# Mutating a nanobody against fluoroacetyl-CoA thioesterase

The starting design is a 123-residue nanobody that sets its CDR2 and CDR3 loops against a fluoroacetyl-CoA thioesterase from Clostridiaceae. All structures and outcomes here are computed, not measured.

Target sequence: MDFSKLFKIGSTYVSEYIVKLEDTANFIGNKGVVMLSTPAMIKYMEYTTLHIVDNVIPENYRPVGTKIDVEHIKPIPVNMKVIIKVTLISIEGKKLRYNVEAFNEKNCKVGFGIYEQQIVNLEQFLNK

Starting design: EVQLLESGGGEVQPGGSLRLSCAASGFTVEDSVMSWYRQAPGKQREWVSTIFPLGATEYAESVKGRFTISRDNAKNTLYLQMSSLRAEDTAVYYCARRIRRFSPGSNERYKVWGQGTLVTVKP

Numbering is sequential along each chain, with no antibody scheme. In CDR2, binder F52, P53, L54 and E58 cover a patch formed by target M1, L6, F7, K8, V56 and P58. In CDR3, binder F102 rests on target helix residues Y47, L50 and H51. Binder R100 and R109 form salt bridges with target D54, as do binder R98 and K111 with target E59.

Mutations are always in the binder. Each variant is built from, and compared with, the best design so far, called the incumbent.

Variant 1 is S32N+F52Y+R100F+P104G. Binder F52 lies on target M1, L6, V56 and P58, and R100 pairs with target D54. P104 in CDR3 grazes target Y17 and Y47, while S32 in CDR1 has no steady contact. With these mutations in place, the target is predicted to be engaged better than by the starting design, and this becomes the incumbent. Y52 keeps the same partners, N32 and G104 make no steady contact, and F100 spreads over target L50, H51, D54 and N55. A ring lying along the helix may be worth more than the salt bridge, but no single mutation can be credited.

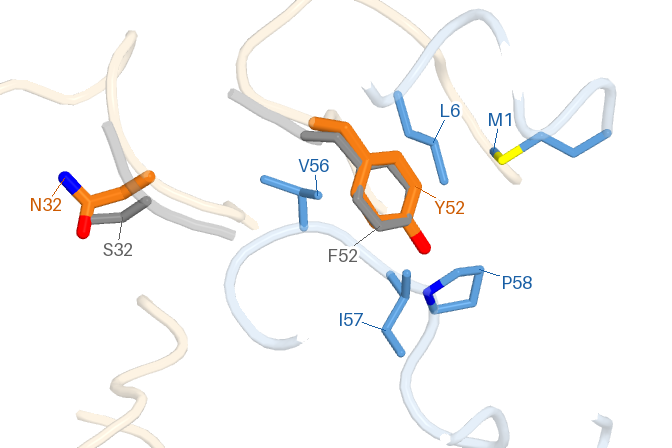
F52Y and S32N with target M1, L6, V56 and P58, showing old side chains in gray, new ones in orange and target residues in blue. Dashes in these pictures mark polar contacts in a single prediction; only those that persist from model to model count as bonds in the text.

Variant 2 is A56F, in CDR2, where alanine just brushes target M1 and L6. Modelled in complex, it is seemingly a weaker binder than the incumbent and is dropped. F56 reaches target M1, K5 and L6, but binder Y52 and E58 both lose target M1. The new ring probably competes for surface its neighbours already use.

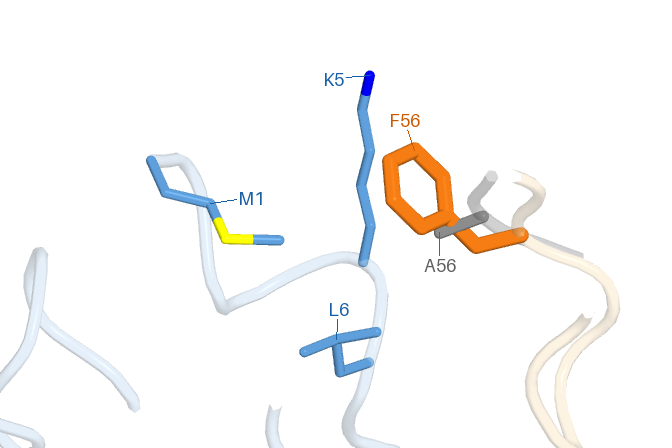
A56F with target M1, K5 and L6.

Variant 3 is L54Q, replacing the CDR2 leucine that lies against target L6, F7 and K8. It would seem to leave predicted affinity far lower, so the incumbent stays. Q54 retains only target L6, which suggests that a polar amide is a poor substitute for branched hydrocarbon on this patch.

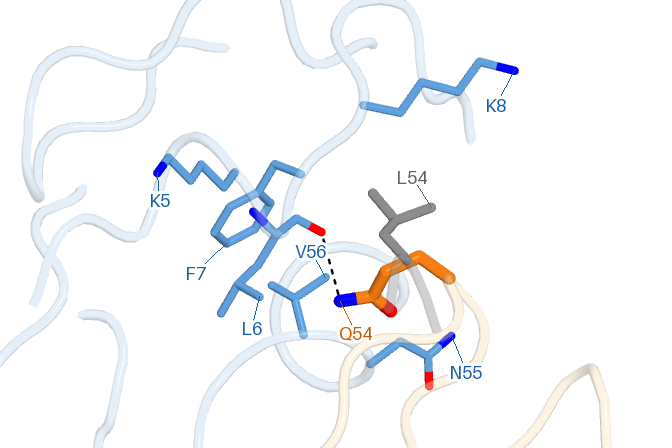
L54Q with target K5, L6, F7 and K8.

Variant 4 is P53L+R98E+F100V+N107S. Binder P53 touches target V56, and R98 bonds to target E59 and the I57 backbone. F100 covers the helix, and N107 hydrogen-bonds to target D54. The binder bearing these mutations is expected to stick far worse than the incumbent and is discarded. L53 and S107 preserve the old contacts, but V100 only skims target D54 and N55, and E98 puts a negative charge beside target E59. Repulsion and lost packing are both plausible causes.

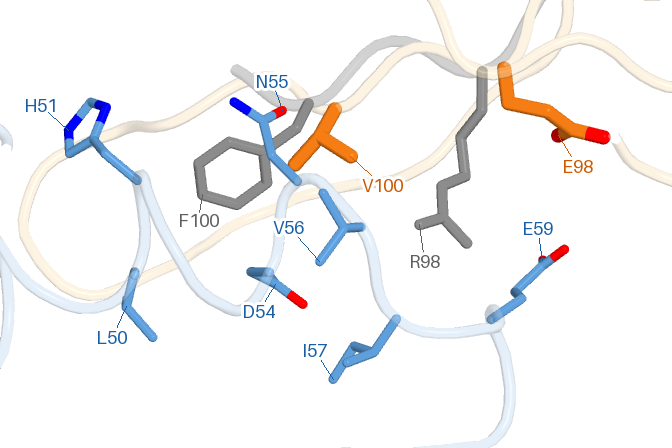
F100V and R98E with target L50, H51, D54, N55 and E59.

Variant 5 is N107S alone, shortening the CDR3 side chain that hydrogen-bonds to target D54. This form is predicted to perform better than the incumbent and is carried forward. S107 has no steady target contact in this model, so the contacts do not explain the gain. Notice that a helpful mutation was hidden in the previous, unfavorable set.

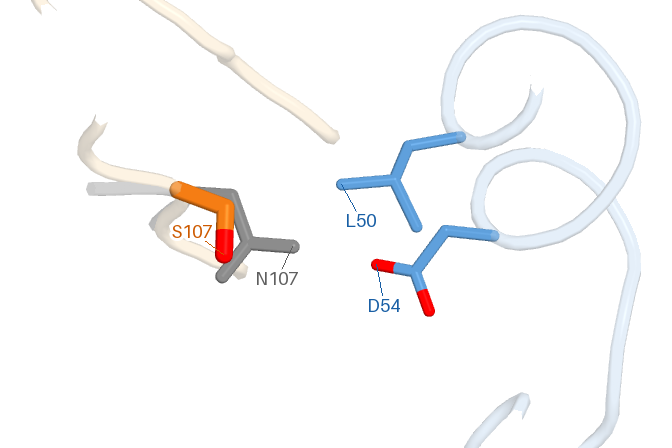
N107S with target L50 and D54.

Variant 6 is Y52M, replacing the CDR2 ring that sits on target M1, L6, V56 and P58. The computation gives far weaker binding, and tyrosine stays. No reliable pose emerges, so there are no new contacts to read. Since phenylalanine and tyrosine both fit here, the patch may need a flat, rigid ring that flexible methionine cannot imitate.

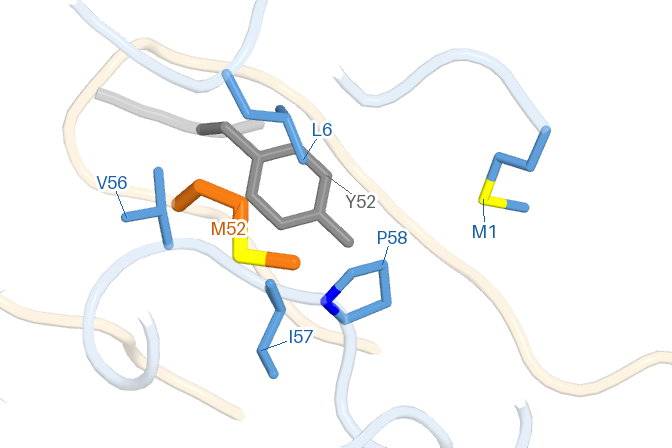
Y52M with target M1, L6, V56 and P58.

Variant 7 is K111L, at the CDR3 lysine that forms a salt bridge with target E59. With leucine in place, predicted engagement is worse than the incumbent's, so lysine is retained. L111 hardly reaches target E59 and has no charge to offer it, which probably accounts for the loss.

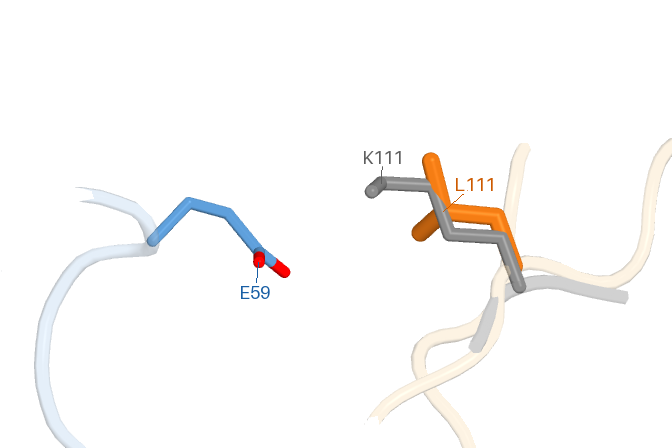
K111L with target E59.

Variant 8 is L54Q+T57M+F100Q+K111Y. Binder L54 covers target L6, F7 and K8, T57 grazes target M1, F100 lies along the helix, and K111 pairs with target E59. The modelled variant appears to be a weaker binder and is set aside. Q54 keeps only target L6, M57 still grazes target M1, Q100 loses target L50 and H51, and Y111 trades the salt bridge for a hydrogen bond. Lost packing and charge pairing may both contribute. The contacts do not establish why the setback is smaller than for L54Q alone, which faced an earlier incumbent.

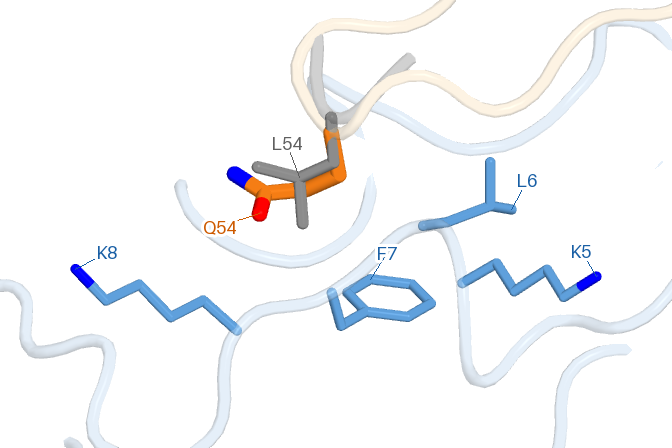
L54Q with target K5, L6, F7 and K8.

Variant 9 is E58Y, in CDR2, where glutamate leans on target M1. Predicted affinity comes out much lower, and the incumbent holds. Y58 touches target M1 and L6, but binder Y52 loses target M1 and P58, and binder P53 loses target V56. As with A56F, added bulk seems to unseat existing packing, despite new hydrogen bonds from CDR3.

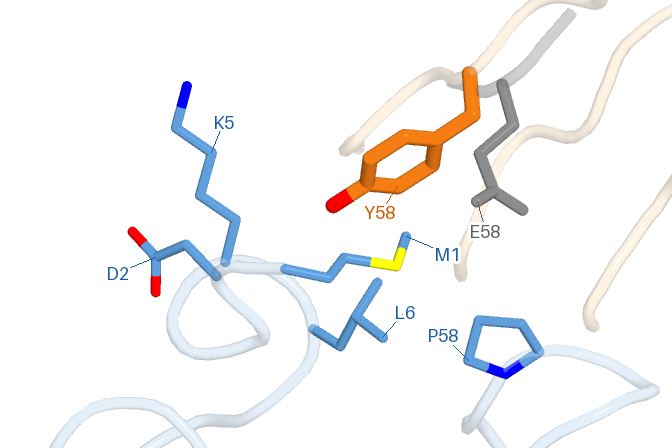
E58Y with target M1, D2, K5, L6 and P58.

Variant 10 is L54F, exchanging the leucine on target L6, F7 and K8 for a ring. This binder is expected to hold the target less well than the incumbent, so leucine remains. F54 keeps target F7 and K8 but not L6. The penalty is milder than for glutamine alone, suggesting that the site prefers a nonpolar residue and that shape also matters.

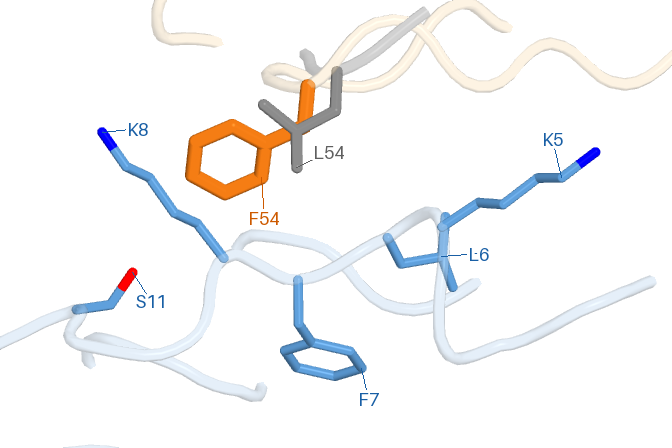
L54F with target K5, L6, F7, K8 and S11.

Variant 11 is V33W+Y52I+L54F+F102S. Binder V33 in CDR1 lightly touches target N55 and V56, Y52 and L54 cover the patch around target L6, and F102 rests on target Y47 and L50. This form performs far worse than the incumbent in the prediction and is dropped. It cannot be placed confidently on the target. Removing two interface rings may be responsible, though the bulkier W33 and F54 could contribute.

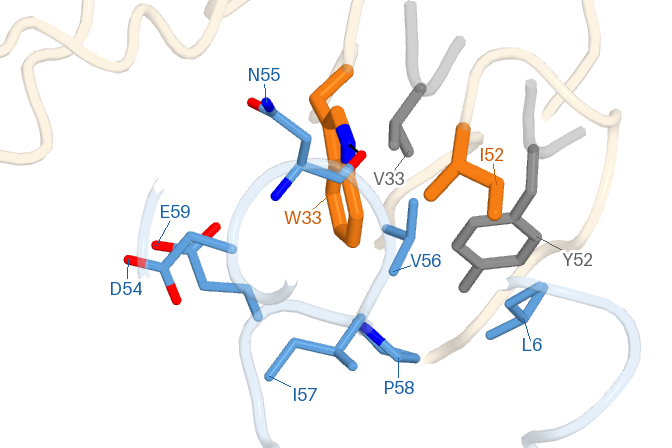
V33W and Y52I with target L6, N55, V56 and P58.

Variant 12 is F100H, changing the ring that spans target L50, H51, D54 and N55. Computed binding is weaker, and phenylalanine stays. H100 hydrogen-bonds to target N55 and the D54 backbone but gives up target L50 and H51, while binder F102 loses target Y47. The new polar bonds apparently do not repay the lost packing.

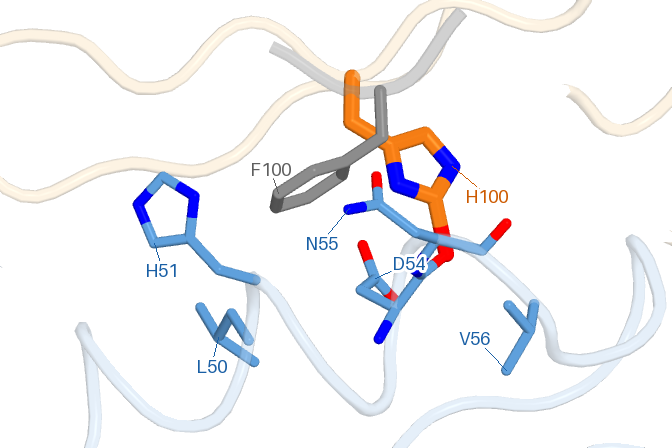
F100H with target L50, H51, D54 and N55.

Variant 13 is Y110P, at a CDR3 position with no steady target contact. With proline in place, the target is predicted to be engaged better, making this the new incumbent. P110 has no steady contact either, but binder R98 gains a hydrogen bond to the target N55 backbone, and binder S107 gains one to target D54. Proline restricts backbone motion and may hold the loop in a shape suited to binding.

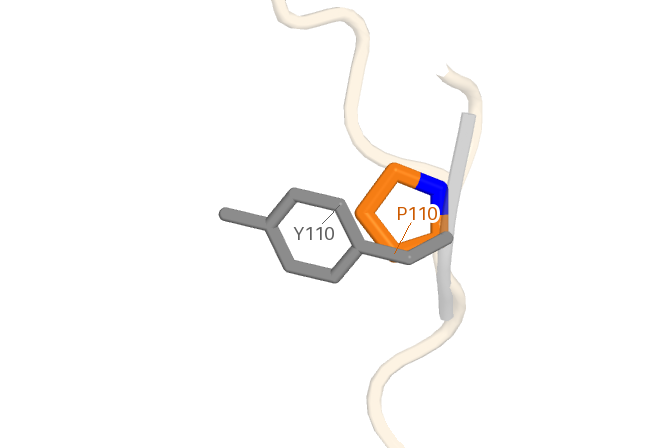
Y110P, with no target residue near enough to be drawn.

Variant 14 is F100K, putting a positive charge where the ring covers target L50, H51, D54 and N55. In the model it looks a far weaker binder, and it is rejected. K100 touches only target N55. Binder R98 and R109 lose their salt bridges, although binder R101 gains one with target D54. The ring may therefore help position the charged residues around it.

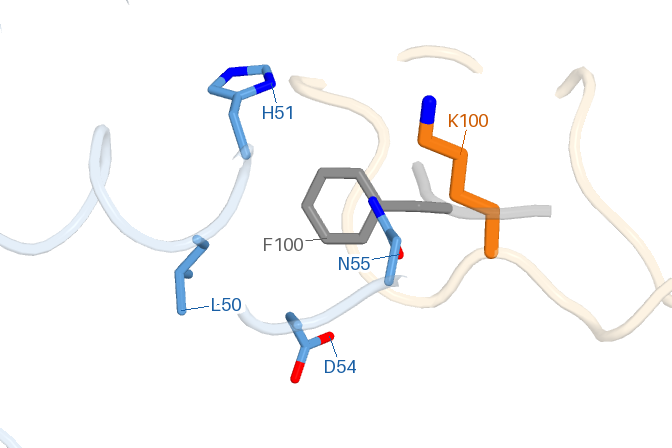
F100K with target L50, H51, D54 and N55.

Variant 15 is F102Q, replacing the CDR3 ring on target Y47 and L50. This would seem to leave predicted affinity much lower, so the incumbent stands. Q102 makes no lasting contact, and binder F100 and S107 both lose target D54 as binder R101 pairs with it. F102 probably serves as a hydrophobic anchor for the loop.

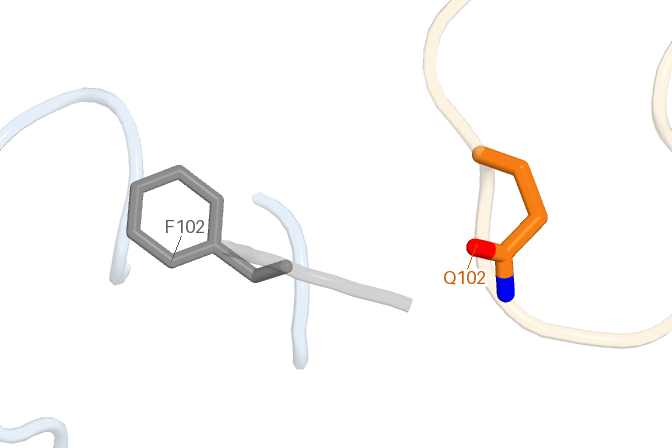
F102Q, with the old binder laid onto the new pose and no target residue near enough to be drawn.

Variant 16 is R98F, at the CDR3 arginine that pairs with target E59 and hydrogen-bonds to the backbone of target N55 and I57. The binder bearing it is predicted to stick far worse than the incumbent and is not kept. F98 merely rests against target E59, and binder R109 loses its salt bridge to target D54 and its backbone bonds to target E59 and Y61. A phenyl ring has neither charge nor hydrogen-bond donors, so the polar network probably loosens.

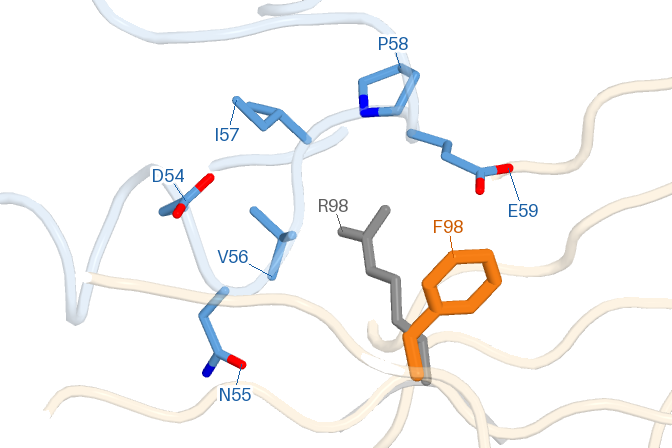
R98F with target D54, N55, I57 and E59.

The best design overall is variant 13, which carries S32N+F52Y+R100F+P104G+N107S+Y110P. It is predicted to bind far better than the starting design, with a confidently modelled interface.

Final design: EVQLLESGGGEVQPGGSLRLSCAASGFTVEDNVMSWYRQAPGKQREWVSTIYPLGATEYAESVKGRFTISRDNAKNTLYLQMSSLRAEDTAVYYCARRIFRFSGGSSERPKVWGQGTLVTVKP

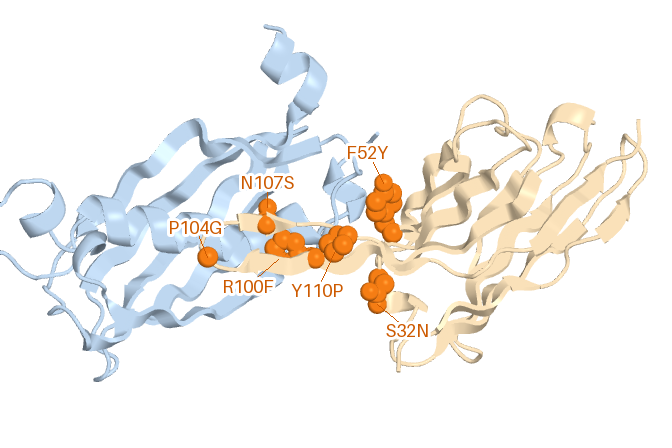
The whole final complex, with the target pale blue, the binder pale orange and side chains that differ from the start as orange spheres.

For this target, the predictions favor two packed patches supported by charge pairing. In CDR2, they favor an aromatic ring at binder position 52, over target M1, L6, V56 and P58, and leucine at 54, beside target F7 and K8. In CDR3, they favor phenylalanines at 100 and 102, along the target helix from Y47 to N55. Binder R98 and K111 supply positive charge for target E59. Binder R109 does the same for target D54, although it was never mutated. Serine at 107 and proline at 110 are also favored, perhaps through loop shape.

The predictions disfavor polar replacements at binder positions 54, 100 and 102, loss of positive charge at 98 or 111, and added rings at 56 or 58, where new contacts come at the expense of established ones.